Client: The target is RecQ-mediated genome instability protein 2 from Smittium culicis: MSEFGYPVSIQELFETPSMPATSSQSSSWAGKTIRILALLKEYFPVDELAIASDPIQHSRGDSNNQVKSLTIKTNLIKAGILSKGGLYLIIGNVSINADDGLFLQATTVTDVCGLDPNIYWDSIKMQRSLLSTFISK

The starting nanobody, numbered sequentially, is: QVQLQESGGGLVQPGGSLRLSCAASGSISNINFVGWYRQVPGKERELVATILGSGGKSFADSARGRFTISRGNAKNTVYLQMNNLKPEDTAVYYCWSERNPYGGIETWGQGTQVTVSS

A model of the two together, with the target as the first chain:
Amino acid sequence: MSEFGYPVSIQELFETPSMPATSSQSSSWAGKTIRILALLKEYFPVDELAIASDPIQHSRGDSNNQVKSLTIKTNLIKAGILSKGGLYLIIGNVSINADDGLFLQATTVTDVCGLDPNIYWDSIKMQRSLLSTFISK
Amino acid sequence: QVQLQESGGGLVQPGGSLRLSCAASGSISNINFVGWYRQVPGKERELVATILGSGGKSFADSARGRFTISRGNAKNTVYLQMNNLKPEDTAVYYCWSERNPYGGIETWGQGTQVTVSS
């Protein structure tokens, strides 16, 4: 599968249906290779599992209960690379099942300590805007 | 919106056992991932145990072998069985969920005190 993955945020994976989802958004993440910029909130190396979130959150005050987290299976990631609290670019395959919901099977992890998440996402948004212009319907 | 309510805390002697319960309420909740944290005053919250909707379990080293976690038949209740309790297990225990039908939404309970003392 492709090494670079589609760049998406964790929030985008879990966007609420308050906005109409395109068929490509609502049904197409399963089986896709994606790339996320993720703050590692929890890491369970023995059980090969991690919990991640976007490093930038919109929720404040009363909205703190709306923080979005993503379960990541880490069985393919070498021990000693991941740590709680670290900032990583994670490439992996999206899976959805009835019991566990949406999770990411990680295949590549890059430690990006020092990366500015705002600059990263500004670059991604610019790339998306340019690509949308060329593919416009 | 999911809300979590813990119960089962209390005072117990060293070597004793307690069973904590976490009940989800609100809409039809599918608790795909539930965890128990504990906090001793002056320290950060420590993850103790988790259980996935599929039944997959994870434990902190401090809990492994002494604690077990299970899910109730209705999928809206999770239990933490704590055996061979020690004074260092004294803490406020919080139920925590990170999943719902839309995935990713974190919800915390209010906490239940566990005290292990003679």

Consultant: All structures and binding effects here are computed, with nothing measured experimentally.

Client: What happens with G53R in CDR2 and N100D in CDR3? The binder's Gly53 backbone hydrogen-bonds to target Asp100, while its Asn100 has no stable contact.

Consultant: The pair is predicted to be damaging. No reliable binding pose emerges, so contacts cannot explain why.

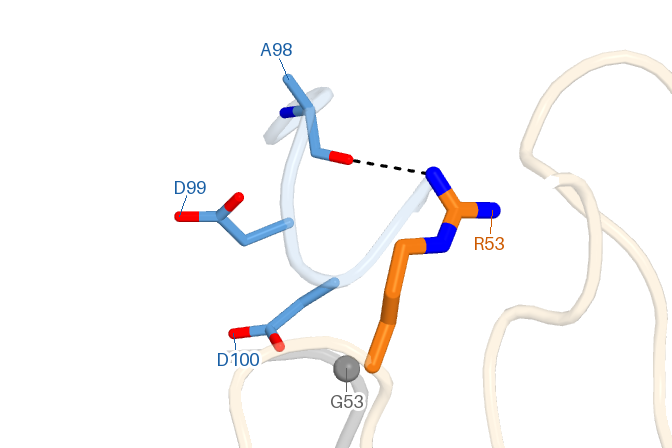
G53R near target Ala98, Asp99 and Asp100, with the old side chain gray, the new one orange and target residues blue. Each close-up shows one of several predicted models, with close polar atoms joined by dashes; the description keeps to bonds found in a majority of the models.

Client: And N100D with I105L? Ile105, also in CDR3, rests against target Gln66 and Lys68.

Consultant: This variant underperforms in silico, with no dependable pose. Leucine keeps the hydrophobic character but branches differently; whether that matters here is unclear.

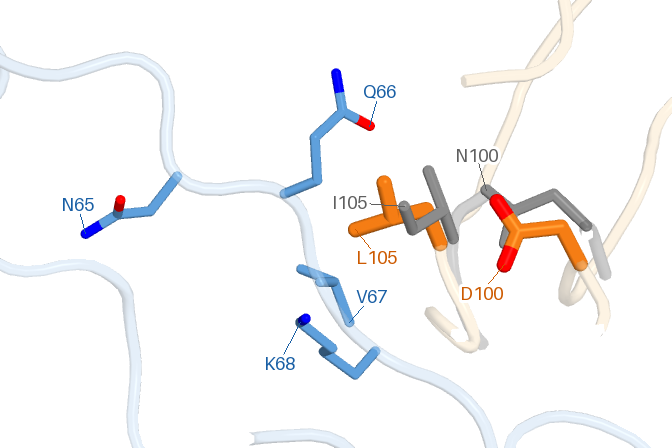
I105L and N100D, with target Gln66, Val67 and Lys68.

Client: What about G53R with E106Y? CDR3's Glu106 forms a salt bridge with target Lys41 and hydrogen bonds with Val67 and Ser69.

Consultant: These changes are predicted to be damaging, and the placement becomes uncertain. Tyrosine lacks the charge that pairs with Lys41, a plausible cost, though G53R may contribute.

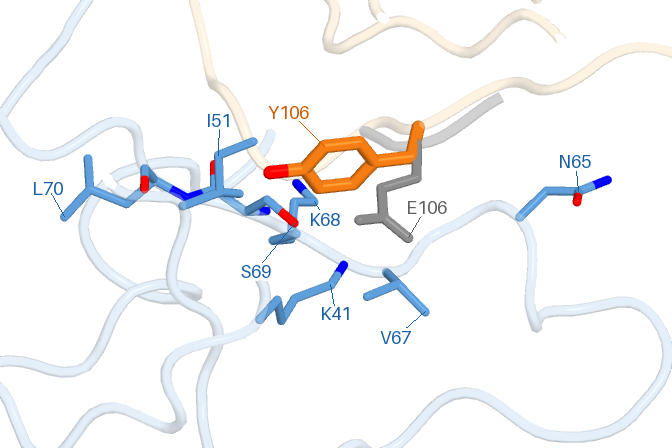
E106Y overlaid on the earlier pose, near target Lys41, Val67 and Ser69.

Client: How do G104A and I105L fare? Gly104 in CDR3 shares a backbone hydrogen bond with target Ser69, next to Ile105's contacts.

Consultant: They underperform in silico and yield no trustworthy complex. Alanine restricts the backbone more than glycine, which might disturb that bond.

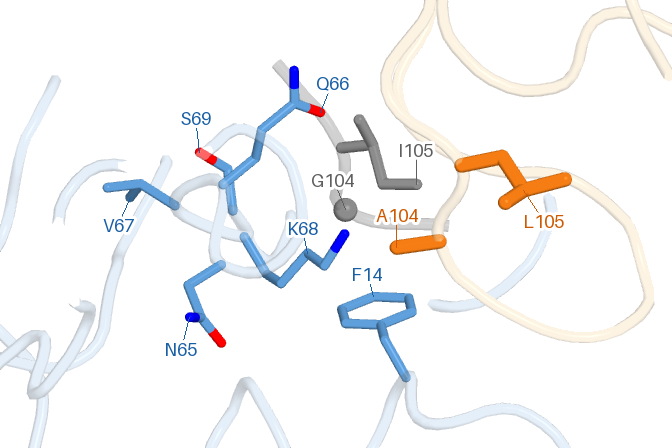
G104A and I105L beside target Gln66, Lys68 and Ser69.

Client: What of N32D and G103Q? CDR1's Asn32 lies against target Asp100, and CDR3's Gly103 grazes target Phe14 and Lys68.

Consultant: The prediction is that they are damaging, with the pose unresolved. An aspartate facing the target's acidic loop could be repelled, but its effect is not isolated.

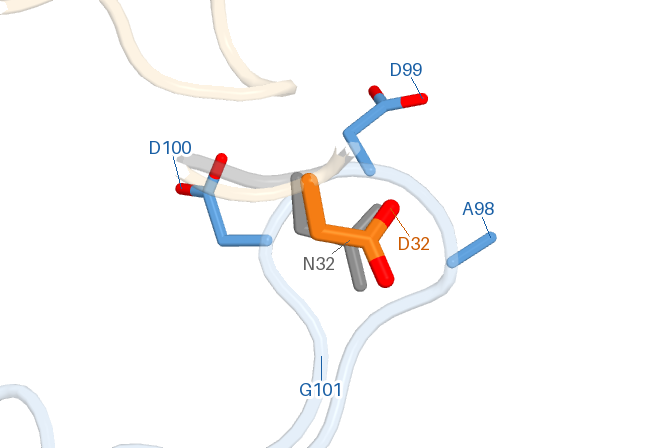
N32D overlaid on the earlier pose, near target Asp99 and Asp100.

Client: And S58N with R99I? Ser58 in CDR2 meets target Phe44 and Asp47, whereas CDR3's Arg99 has no lasting contact.

Consultant: The variant underperforms in silico. Without a credible pose the cause stays open, so the starting design remains the current lead.

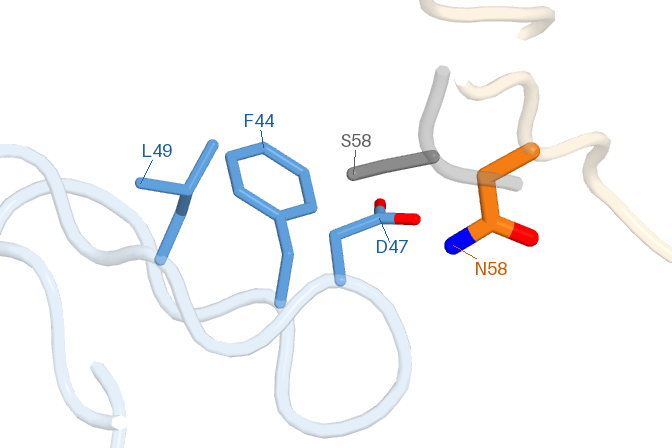
S58N beside target Phe44, Asp47 and Leu49.

Client: What do F33I and L52F do? CDR1's Phe33 sits against target Ile51, and CDR2's Leu52 against target Asp100.

Consultant: Together they are predicted to be damaging, leaving the binder without a clear position. Both remain hydrophobic, so altered shape may be responsible.

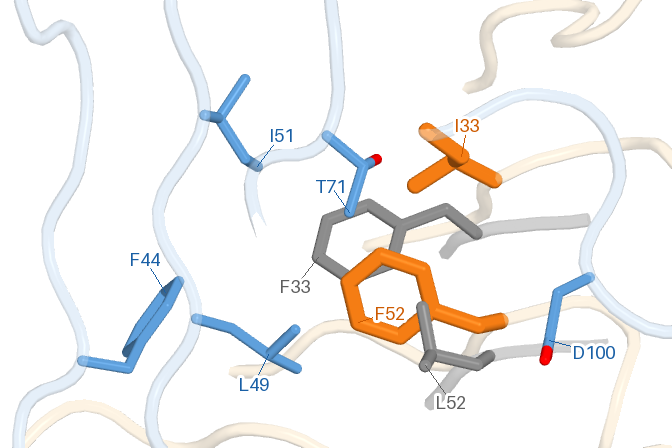
F33I and L52F, with target Phe44, Ile51 and Asp100.

Client: How about E98K with N100D, both in CDR3? Glu98 touches target Ser69, and Asn100 has no regular partner.

Consultant: This variant outperforms the start in silico by a wide margin and becomes the current lead. Lys98 hydrogen-bonds to target Thr71 and the Ser69 backbone, while the new aspartate brushes target Gly101. The binder's Asn32 gains bonds to the backbone of target Ala98 and Asp99. Lysine's reach and donor group probably help, although it is not tested alone.

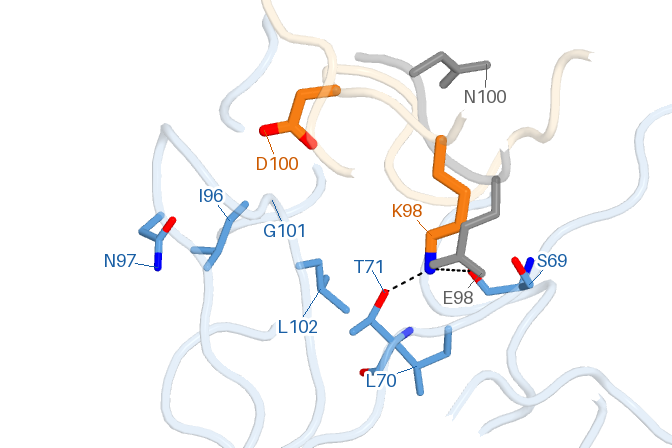
E98K and N100D, with target Ser69, Thr71 and Gly101.

Client: On that lead, what about S58H and Y102S? Ser58 contacts target Phe44 and Asp47, and CDR3's Tyr102 skims target Phe14.

Consultant: They are predicted to be severely damaging. His58 only grazes those partners, and Ser102 holds no contact. The binder's Thr50, Gly53 and Phe59 also lose their links to target Phe44, Asp100 and Asp47, respectively. CDR2 seems to loosen, but either change could cause that.

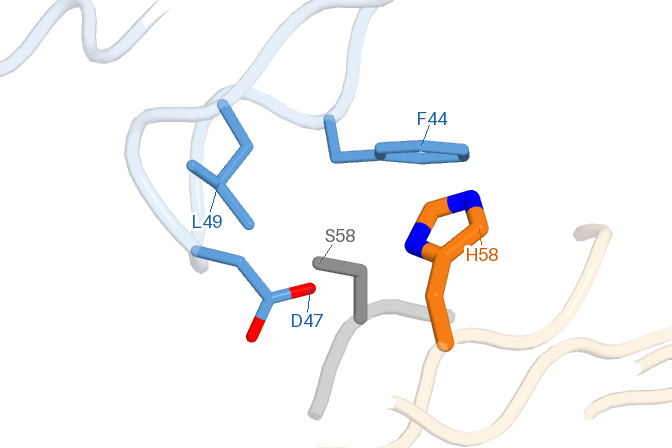
S58H near target Phe44, Asp47 and Leu49.

Client: And L52R with S54R in CDR2? Leu52 leans on target Asp100, and Ser54 hydrogen-bonds to it.

Consultant: The pair underperforms in silico. Arg52 makes salt bridges with target Asp99 and Asp100, and Arg54 bonds to Asp99 through its backbone. However, the binder's Asn32 loses target Ala98 and Gly101, and Gly53 loses its bond to target Asp100. Charge pairing apparently fails to repay those losses.

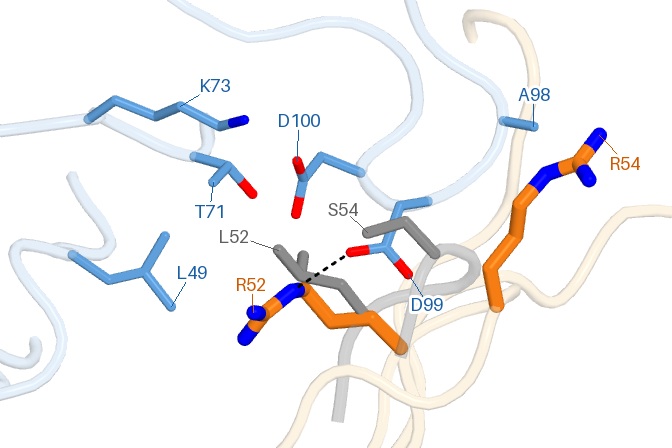
L52R and S54R facing target Asp99 and Asp100.

Client: What happens with L52F and P101R? Leu52 adjoins target Asp100, while CDR3's Pro101 has no steady partner.

Consultant: They are predicted to be tolerated, scarcely differing from the current lead, which stays. The pose shifts: Phe52 meets target Phe44 and Asp47, and Arg101 lightly touches target Ala98 and Gly101. The binder's Lys98 and Asp100 gain target Ile51 and Thr71, respectively, but Asn32 loses contacts. Gains and losses may cancel.

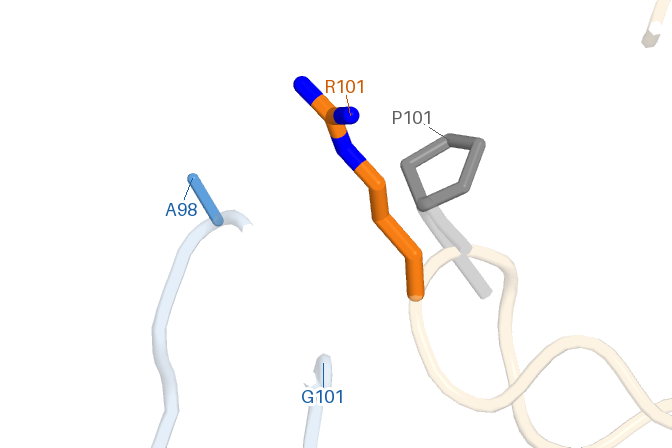
P101R near target Ala98 and Gly101, with the old binder overlaid on the new pose.

Client: What about N32G and G53T? Asn32 bonds to the backbone of target Ala98 and Asp99, and Gly53's backbone bonds to target Asp99 and Asp100.

Consultant: This variant underperforms badly in silico, and no convincing pose remains. Glycine removes Asn32's amide, and branched threonine may constrain CDR2, so both holds on the acidic loop could suffer.

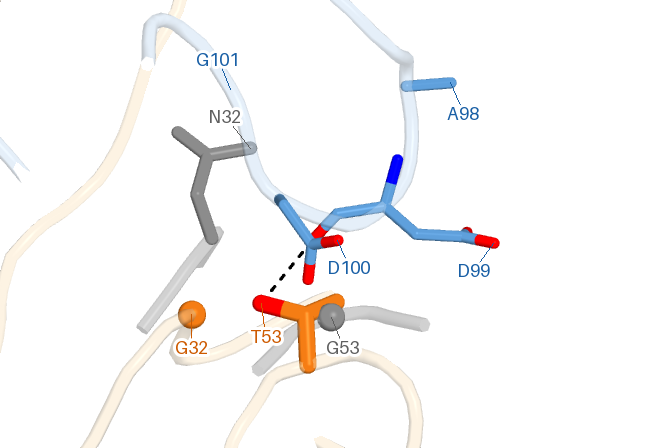
N32G and G53T beside target Ala98, Asp99 and Asp100.

Client: And S58H combined with P101R? Ser58 lies against target Phe44 and Asp47, and Pro101 has no consistent contact.

Consultant: The combination is predicted to be advantageous and becomes the current lead, retaining E98K and N100D. In a shifted pose, His58 rests on target Phe44, and Arg101 lies along target Ala98, bonding to its backbone. The binder's Phe33 gains Phe44, Leu52 gains Asp47, and Asn32 trades its earlier bonds for one to the target's Asp100 backbone.

Ring contacts around Phe44 and arginine's reach may complement each other, since neither change brings a gain with its earlier partner.

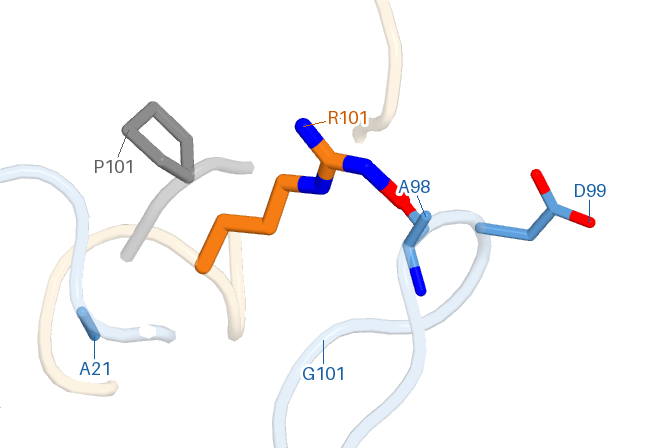
P101R beside target Ala98, Asp99 and Gly101, with the old binder overlaid on the new pose.

Client: How do R99N and D100N do? The binder's Arg99 has no stable contact, while its Asp100 bonds to target Thr71 and touches target Gly101.

Consultant: They are predicted to be strongly damaging. Asn99 stays unengaged, while Asn100 keeps the Thr71 bond and adds bonds to the backbone of target Asp100 and Leu102. The binder's Arg101 gains a bond to target Asn97, but Phe33 loses target Phe44. These contacts do not readily explain so large a drop; removing two charges might alter CDR3's shape.

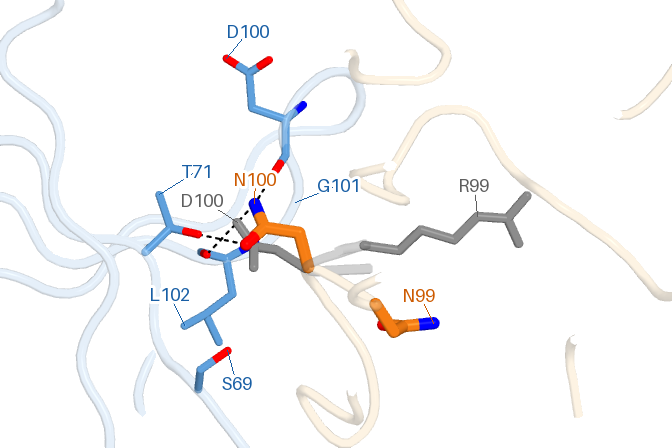
R99N and D100N, with target Thr71, Asp100 and Leu102.

Client: What about G53R with I105L? In the current lead, Gly53 has no persistent contact, and Ile105 touches target Gln66.

Consultant: Here they are predicted to be tolerated, performing about the same, and are not carried forward. Arg53 lies against target Asp99 and bonds to its backbone, while Leu105 contacts target Lys68. Both appear in earlier losing pairs, so their effects probably depend on the surrounding sequence and pose.

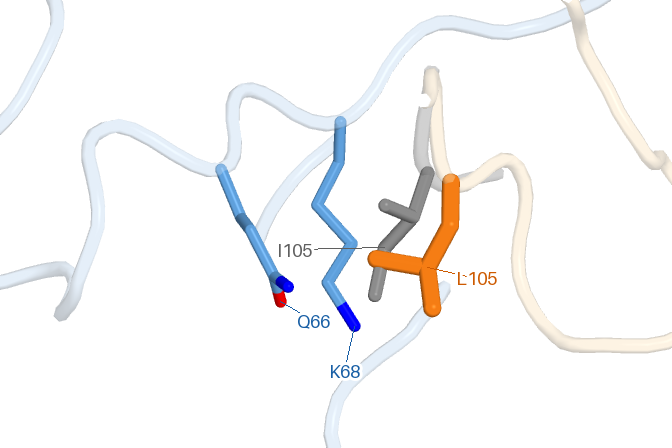
I105L between target Gln66 and Lys68.

Client: And T50W with E106L? CDR2's Thr50 sits against target Phe44, and Glu106 pairs with target Lys41 and bonds to Ser69.

Consultant: The variant underperforms heavily in silico, with no reliable placement. Tryptophan may crowd Phe44, and leucine, like tyrosine earlier, cannot form the salt bridge. Their shares cannot be separated.

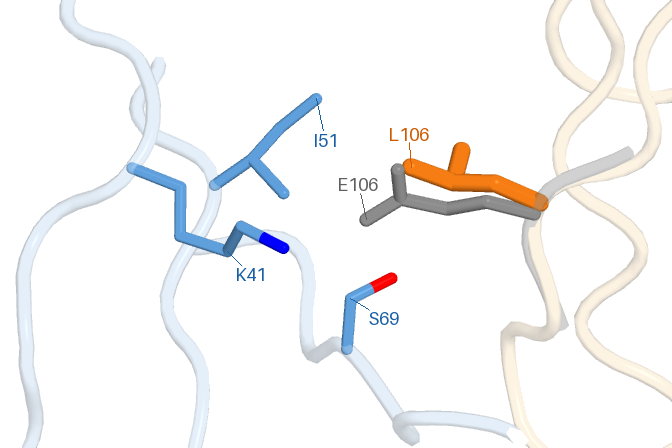
E106L near target Lys41, Ile51 and Ser69.

Client: Which design comes out best overall?

Consultant: The one carrying S58H, E98K, N100D and P101R. It far outperforms the start in silico, with moderate confidence in its predicted interface: QVQLQESGGGLVQPGGSLRLSCAASGSISNINFVGWYRQVPGKERELVATILGSGGKHFADSARGRFTISRGNAKNTVYLQMNNLKPEDTAVYYCWSKRDRYGGIETWGQGTQVTVSS

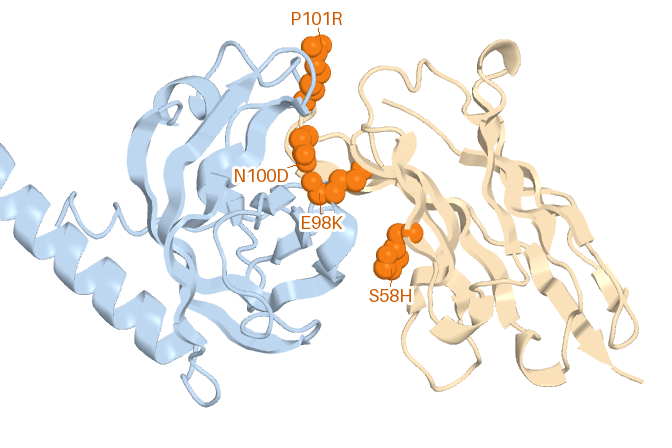
The final complex, with the target pale blue, the binder pale orange and side chains differing from the start as orange spheres.

Client: What does this target want from a binder?

Consultant: The predictions favor aromatic and hydrophobic cover over the target's strand residues Phe44 and Ile51, supplied by the binder's Phe33, Leu47, His58 and Trp96, alongside a small Thr50. Framework Tyr37 adds a hydrogen bond to target Glu42.

In CDR3, they favor a long donor, Lys98, reaching target Ser69 and Thr71, an acceptor, Asp100, for Thr71, and Arg101 reaching the target's Ala98 backbone. Gly104 supplies a backbone bond to Ser69, and acidic Glu106 pairs with target Lys41. In CDR1, Asn32's neutral amide suits the acidic loop.

They argue against removing Glu106's charge, replacing Asn32 with aspartate or glycine, neutralizing binder positions 99 and 100 together, or putting arginines at both 52 and 54. Because every change comes paired, these preferences are inferred from combinations, and extra bonds alone do not ensure better predicted binding.